# Designing a minibinder for a gammaproteobacterial heat shock protein

The target is a heat shock protein from Gammaproteobacteria, or possibly one domain of it.

Target sequence: MKEKPAVEVRLDKWLWAARFYKTRALAREMIEGGKVHYNGQRSKPSKIVELNATLTLRQGNDERTVIVKAITEQRRPPARQPCCMKRLRKV

Starting binder: QEEEEEYEPSGPLEAILVRIFDRIFRIVMRIVLRITGESEESEEGKRIRIILLDINNYLFQRVLDILERLLQ

Backbone model:
Amino acid sequence: MKEKPAVEVRLDKWLWAARFYKTRALAREMIEGGKVHYNGQRSKPSKIVELNATLTLRQGNDERTVIVKAITEQRRPPARQPCCMKRLRKV
Amino acid sequence: QEEEEEYEPSGPLEAILVRIFDRIFRIVMRIVLRITGESEESEEGKRIRIILLDINNYLFQRVLDILERLLQ
């Protein structure tokens, strides 16, 4: 039996909480603009984020693949440790 | 006008920077739309918005990262 997360967080809020975007509204616009793929597919800002889901983020000319390692809705202060995601090395 | 979405920067520095970068975006967007002759409602105007928002967010994060390192 899989352990359920204590809180369900929308993709737009998760991206904001993980500090990929400065506001939740921006996260929604980027998702709708095709800059974010959830498990290889375009998704809605309202998608509930699942542990170990794979996110592909296109920011400028860069493409980053991150794996969800924690479900949070709190925007934490900037830190150098990726406590809520795992970034794969990619150019 | 009150917004339903929660808008909570992580501290007063981030809150100020968000406001500054939002104003910069609005100024740049206005200039670009004037140069290109597009409106905010056109398909090209919508594409321009996404591009400018992407750039704006990148620069915001670089500046915020630098400022927060200086406060350590």

All structures and binding outcomes here are computed predictions, and none has been checked by experiment.

## 1. F60V

Phe60, in the binder's second helix, rests against target Lys22. Does F60V weaken or strengthen the predicted grip?

It weakens it, and the mutant cannot be placed reliably on the target. Valine is probably too short to cover the hydrocarbon stretch of the lysine side chain, and it also suits a helix less well.

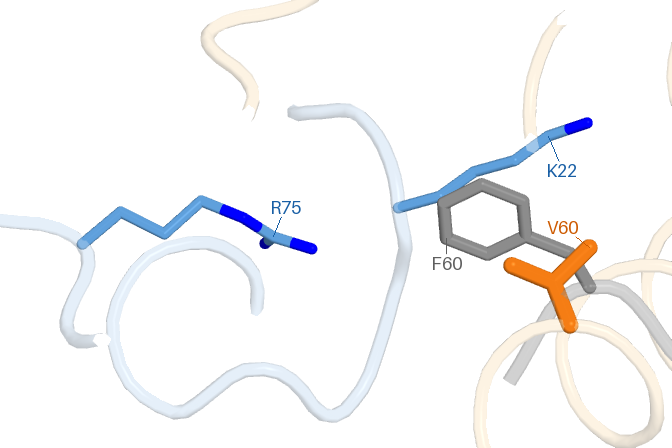
F60V near target Lys22 and Arg75, with the old side chain gray, the new one orange and target residues blue. Each close-up shows one of several predicted models, with close polar atoms joined by dashes; the discussion ignores those that don't recur across predictions.

## 2. N56W

Binder Asn56, in the same helix, only grazes target Lys22. How does N56W look for binding?

Very poor: predicted binding deteriorates sharply, and no dependable pose emerges. The bulky indole may crowd Lys22, which already has several binder residues around it.

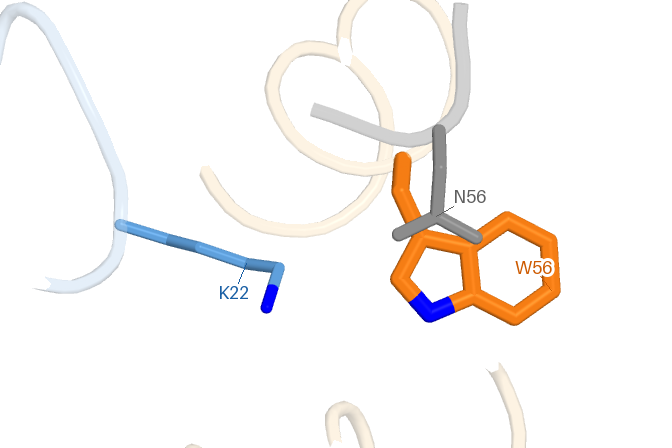
N56W beside target Lys22.

## 3. E14D

Glu14, in the binder's first helix, forms salt bridges with target Arg19 and Arg75. Consider E14D. Does it raise, lower or preserve predicted binding?

It preserves it. Asp14 keeps both bridges, and binder Glu68 picks up a contact with target Arg80. The long, flexible arginines can apparently reach a shorter acid. The parent keeps Glu14.

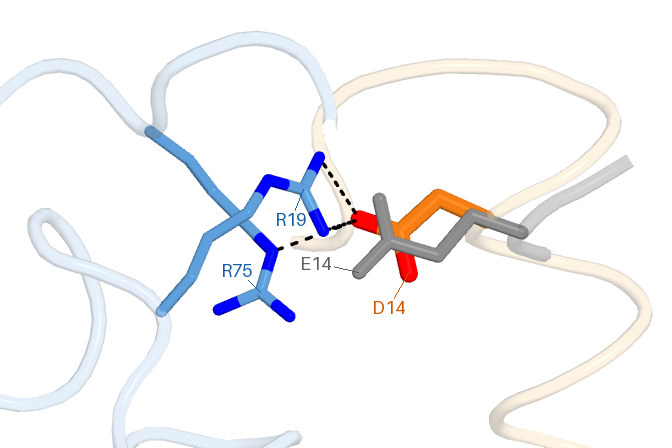
E14D with target Arg19 and Arg75.

## 4. E68P

Late in the second helix, binder Glu68 pairs with target Arg19 and leans on target Pro78. Is the E68P mutant predicted to be the better binder?

No, it is predicted to be comparable, and the parent stays. Pro68 has no lasting target contact, and the pose shifts. The lost contacts seem dispensable, and a proline so near the chain's end may disturb little of the helix.

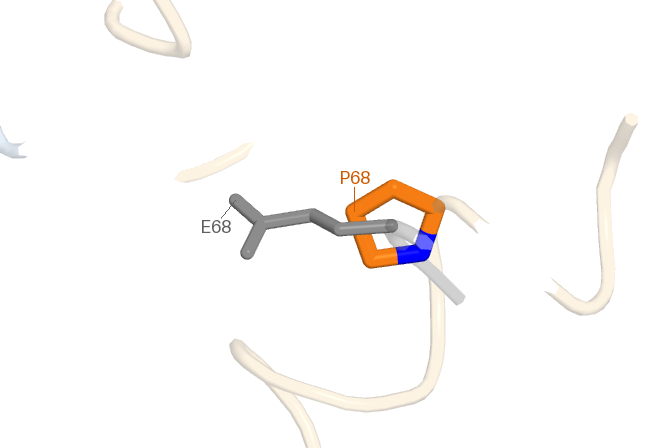
The E68P site, with the old binder laid onto the new pose.

## 5. N56Q, F60A and R69Y

In the binder's second helix, Asn56 brushes target Lys22, Phe60 lies against it, and Arg69 has no regular partner. Would N56Q, F60A and R69Y together hurt the predicted grip?

Yes, they would weaken it greatly, leaving no trustworthy pose. Losing the Phe60 ring is a plausible cause, given F60V, but the three mutations cannot be judged separately here.

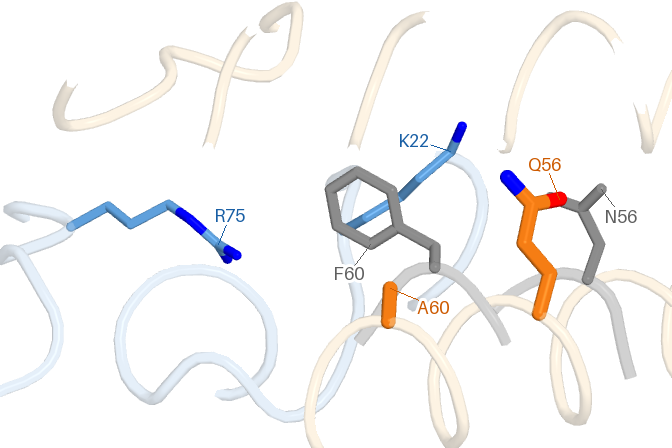
N56Q and F60A near target Lys22 and Arg75.

## 6. V18K, R49H and Q61R

Binder Val18, in the first helix, skims target Lys22 and Thr23. In the second, Arg49 pairs with target Glu29, and Gln61 hydrogen-bonds to the backbone of target Arg19 and Phe20. Do V18K, R49H and Q61R strengthen or weaken the predicted grip?

They weaken it severely, and the placement becomes uncertain. Two positive charges arrive beside an already positive target loop, while the shorter, mostly neutral histidine is a poor partner for Glu29. Any of these could contribute.

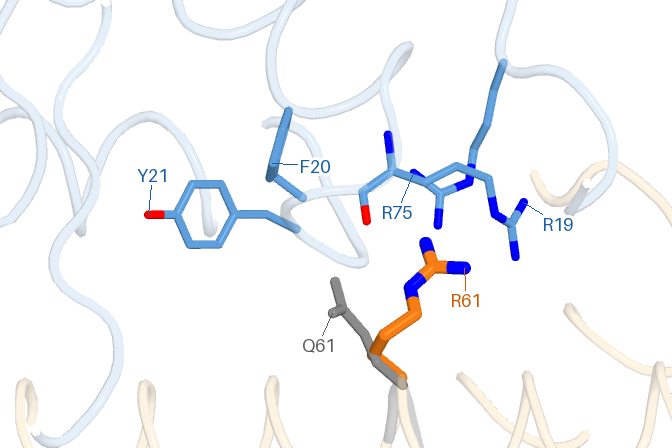
Q61R with target Arg19, Phe20, Tyr21 and Arg75, the mutant laid onto the parent's pose.

## 7. E6D, R49M and I50F

Binder Glu6, in the opening loop, holds no target contact. Arg49 bridges to target Glu29, and neighboring Ile50 sits on target Glu29 and Met30. How do E6D, R49M and I50F look for binding?

Very poor; predicted binding falls steeply, with no convincing pose. Methionine cannot form the salt bridge, and phenylalanine may be too large against the target helix, though neither effect is isolated.

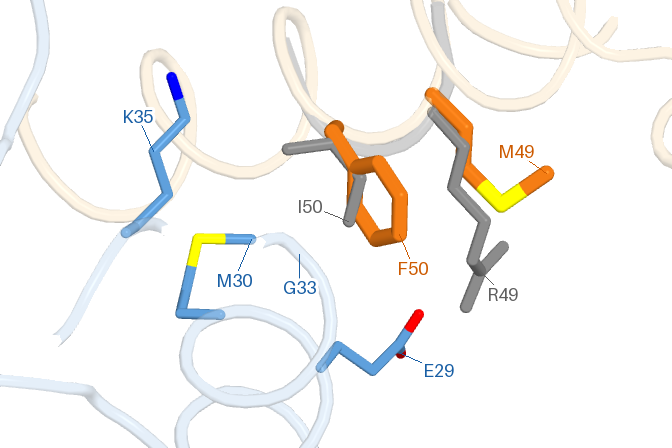
I50F and R49M with target Glu29, Met30, Gly33 and Lys35, the mutant laid onto the parent's pose.

## 8. Q61F

Binder Gln61 reaches from the second helix to hydrogen-bond with the backbone of target Arg19 and Phe20. Consider Q61F. Does it raise, lower or preserve predicted binding?

It raises it, and this mutant becomes the parent. Phe61 lies along target Arg19, Phe20, Tyr21 and Lys22. The pose shifts, and binder Ile50 loses touch with target Glu29. Although the loop carries positive charges, its aromatic residues and long side-chain stems offer nonpolar surface. Covering that surface probably repays the lost hydrogen bonds.

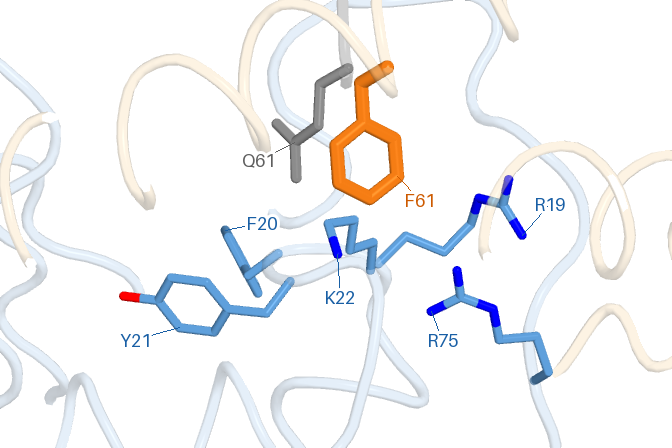
Q61F with target Arg19, Phe20, Tyr21, Lys22 and Arg75.

## 9. Y58Q

Binder Tyr58, also in the second helix, makes no consistent contact with the target. Is the Y58Q mutant predicted to be the better binder?

Yes, it is predicted to be better, and it becomes the parent, carrying Q61F along. Gln58 settles against target Gln59 as the pose shifts again. A slimmer, flexible polar side chain may let the helix seat more comfortably beside this target strand.

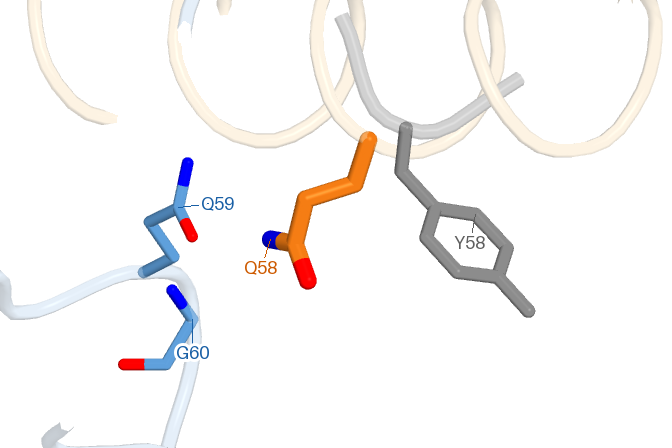
Y58Q near target Gln59 and Gly60.

## 10. E6D

Glu6, in the binder's opening loop, still has no stable partner on the target. Would E6D alone hurt the predicted grip?

No, modelled binding holds steady, and the parent is retained. Asp6 keeps the charge and likewise makes no lasting contact. Binder Ile50 gains a contact with target Gly33, without evident benefit.

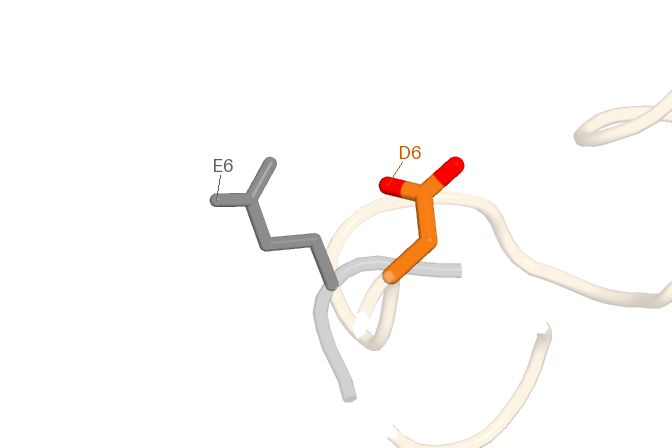
The E6D site, with the old binder laid onto the new pose.

## 11. I51A

Binder Ile51 belongs to the second helix but does not engage the target. Does I51A weaken or strengthen the predicted grip?

Neither: the grip is essentially unchanged, so the parent stays. Ala51 is also out of contact. Alanine suits helices, and the larger side chain seems unnecessary here.

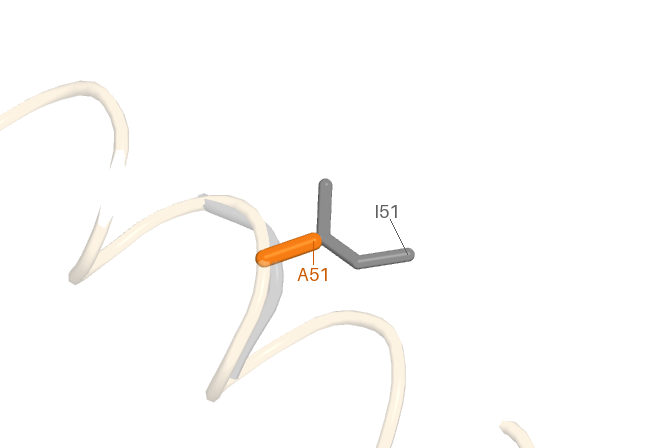
The I51A site, with no target residue close enough to draw.

## 12. E41D

Glu41 lies in the loop joining the binder's helices and has no regular target contact. How does E41D look for binding?

Unremarkable, with predicted binding unchanged and the parent kept. Asp41 finds no partner either, so shortening the acid probably changes little that the target encounters.

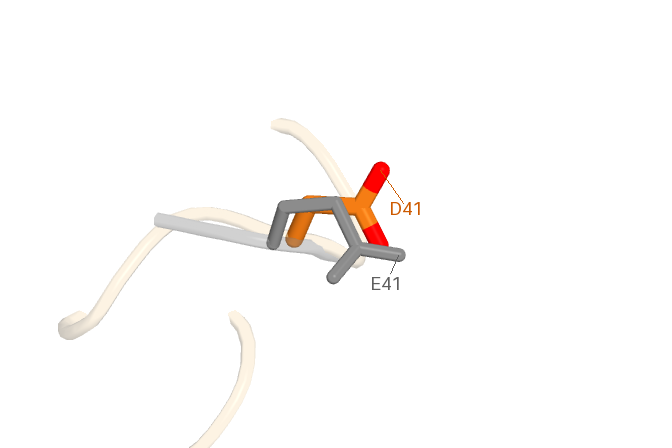
The E41D site, with no target residue close enough to draw.

## 13. E8P, L53M and E68K

Binder Glu8, in the opening loop, grazes target Arg75. In the second helix, Leu53 nestles against target Leu26, Glu29 and Met30, while Glu68 now touches only target Pro78. Consider E8P, L53M and E68K together. Do they raise, lower or preserve predicted binding?

They lower it. Met53 keeps the same three partners, but Pro8 and Lys68 have none. Removing two acids and adding a base may reduce attraction to this arginine-rich target. Methionine might also fit less snugly, and the shares cannot be separated.

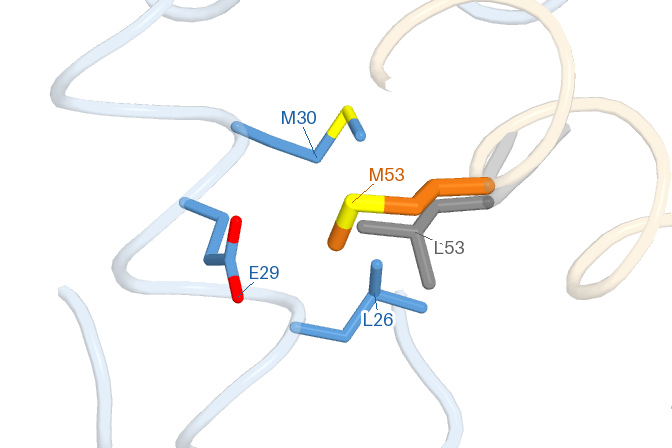
L53M with target Leu26, Glu29 and Met30.

## 14. V32A

Val32, in the binder's first helix, has no sustained contact with the target. Is the V32A mutant predicted to be the better binder?

No, it is predicted to be comparable, and the parent remains. Ala32 also stays clear of the target, and the helix appears to tolerate the smaller residue.

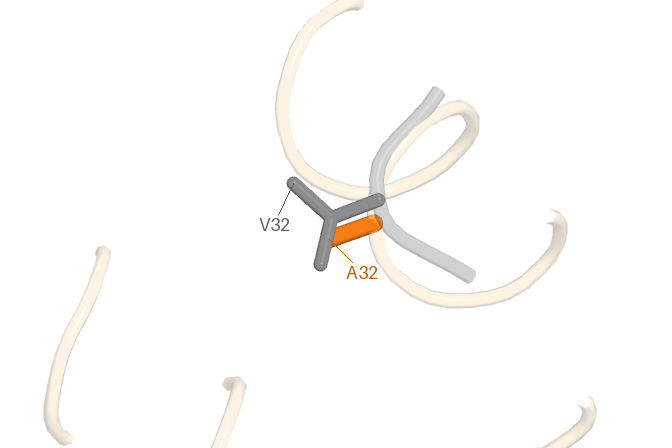
The V32A site, with no target residue close enough to draw.

## 15. D22W

Binder Asp22, in the first helix, forms a salt bridge with target Lys22. Would D22W hurt the predicted grip?

Yes, it would weaken it. Trp22 lies against target Thr23 and Leu26 instead. Elsewhere, binder Glu3 pairs with target Arg24, binder Asn56 hydrogen-bonds to target Lys22, and binder Ile50 reaches target Gly33, while binder Glu68 leaves target Pro78. These gains apparently fail to replace an acid beside the lysine.

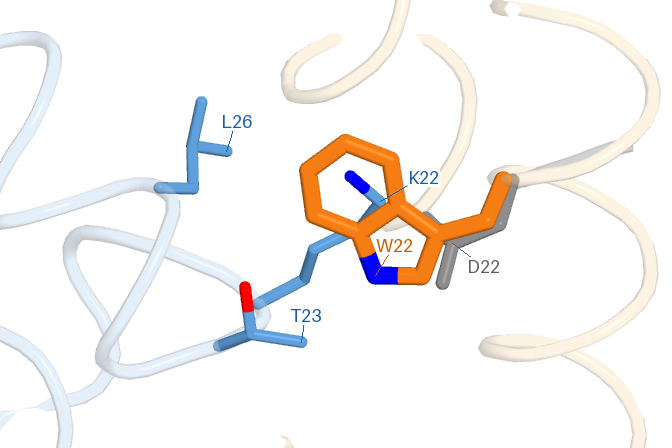
D22W with target Lys22, Thr23 and Leu26.

## 16. N57D, E68A and Q72G

Binder Asn57, midway along the second helix, hydrogen-bonds to the backbone of target Phe20 and Lys22 and rests on target Tyr21 and Leu26. Binder Glu68 touches target Pro78, and the terminal Gln72 has no partner. Do N57D, E68A and Q72G strengthen or weaken the predicted grip?

They weaken it, and the pose shifts. Asp57 keeps its packing and the bond to the Lys22 backbone but loses the bond to Phe20, plausibly because aspartate lacks asparagine's hydrogen-bond donor. It gains a salt bridge to Lys22 as binder Asp22 loses its own, and binder Asn56 also bonds to that lysine. Ala68 and Gly72 have no partners. The rearrangement may be costly, but N57D is not tested alone.

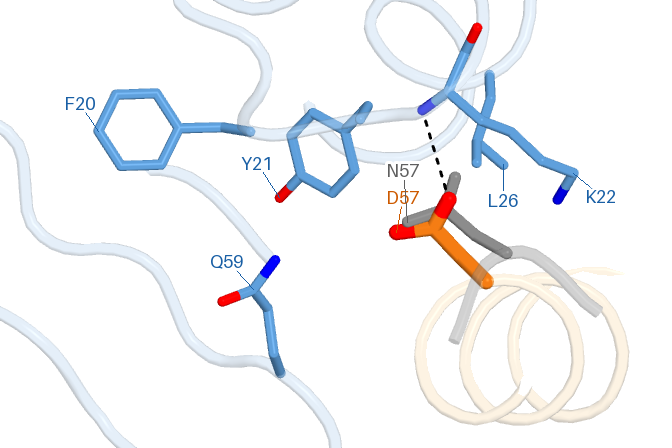
N57D with target Phe20, Tyr21, Lys22, Leu26 and Gln59.

## 17. R49Y

Arg49, early in the binder's second helix, forms a salt bridge with Glu29 on the target helix. How does R49Y look for binding?

Very poor: predicted binding drops sharply, and no reliable pose is found. Tyrosine offers bulk but no positive charge. The earlier mutants containing His49 or Met49 also lose their poses, which fits the idea that this bridge anchors the binder.

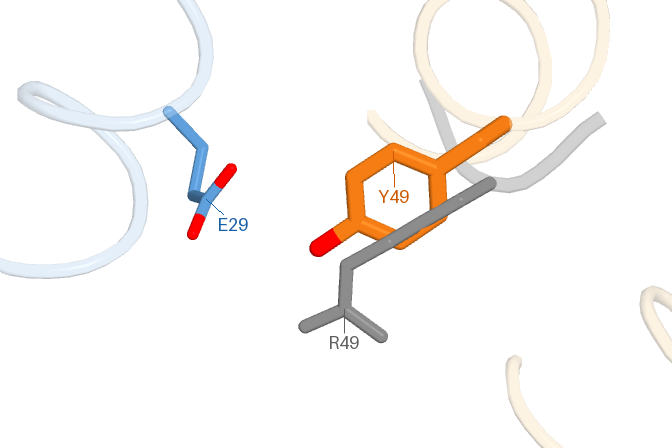
R49Y beside target Glu29.

## 18. E6D, P9G and I51A

Binder Glu6 and Pro9, in the opening loop, and Ile51, in the second helix, all lack steady target contacts. Consider E6D, P9G and I51A together. Do they raise, lower or preserve predicted binding?

They raise it, and this mutant becomes the parent. Asp6 just reaches target Arg24, Gly9 brushes target Arg75, and Ala51 remains out of contact. Binder Ile50 touches target Gly33, as it also does in mutants that bring no gain.

These light contacts do not explain the result well. E6D and I51A are each neutral alone, so glycine may help by loosening the loop, but the effect could require the combination.

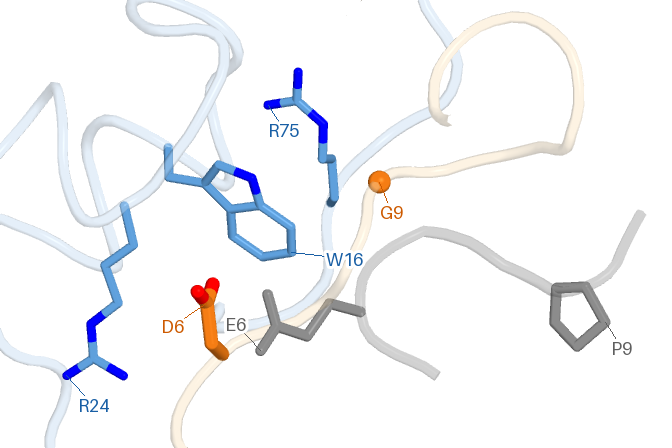
E6D and P9G near target Trp16, Arg24 and Arg75, with the old binder laid onto the new pose.

## 19. D54H

Binder Asp54, in the second helix, sits against target Gln59 and hydrogen-bonds to the backbone of target Gly60. Is the D54H mutant predicted to be the better binder?

No, it is predicted to be far worse. His54 still touches Gln59, but the backbone bond disappears, as does the contact between binder Ile50 and target Gly33. A compact carboxylate probably accepts that hydrogen bond in a geometry the larger ring cannot match.

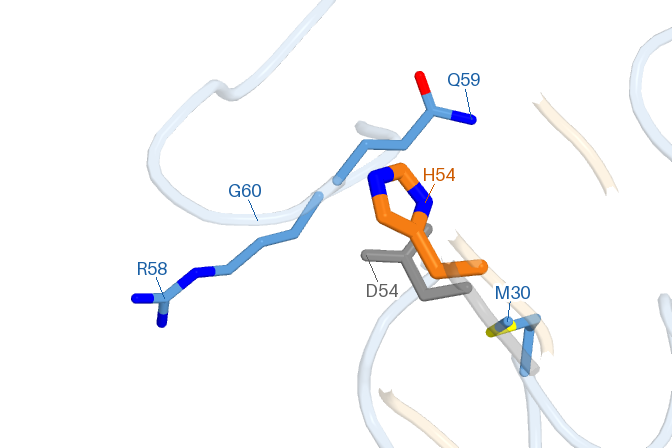
D54H with target Met30, Arg58, Gln59 and Gly60.

## What this target wants from a binder

The best design is mutant 18, which carries E6D, P9G, I51A, Y58Q and Q61F. It has a confidently modelled interface and is predicted to bind far better than the starting binder.

Final binder: QEEEEDYEGSGPLEAILVRIFDRIFRIVMRIVLRITGESEESEEGKRIRIALLDINNQLFFRVLDILERLLQ

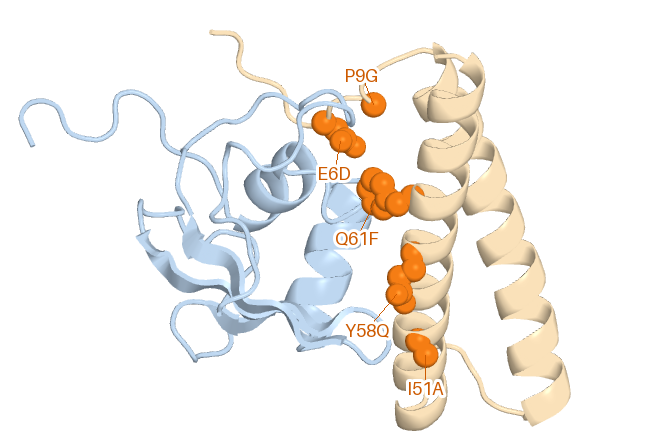
The final complex, with the target pale blue, the binder pale orange and side chains that differ from the start shown as orange spheres.

The predictions favor a second helix that presents aromatic rings at binder positions 60 and 61, against target Lys22 and the loop from Arg19 to Lys22. Binder Leu53 and Ile50 supply aliphatic packing on the target helix around Met30, although neither is varied alone. Glutamine is preferred to tyrosine at binder position 58.

They also favor specific polar partners: binder Arg49 for target Glu29, binder Asp22 for target Lys22, and either acid at binder position 14 for target Arg19 and Arg75. Binder Asp54 hydrogen-bonds to the backbone of target Gly60, and binder Asn57 to that of target Phe20 and Lys22, with the evidence firmer for Asp54.

The changes to avoid, on these predictions, are shrinking binder Phe60, placing tryptophan at binder position 22 or 56, and giving up the Arg49 bridge or the Asp54 backbone bond. Extra positive charge facing the target's basic loop is also suspect, though it is tried only in combinations. Binder positions 6, 32, 41, 51 and 68 tolerate the single mutations tried there.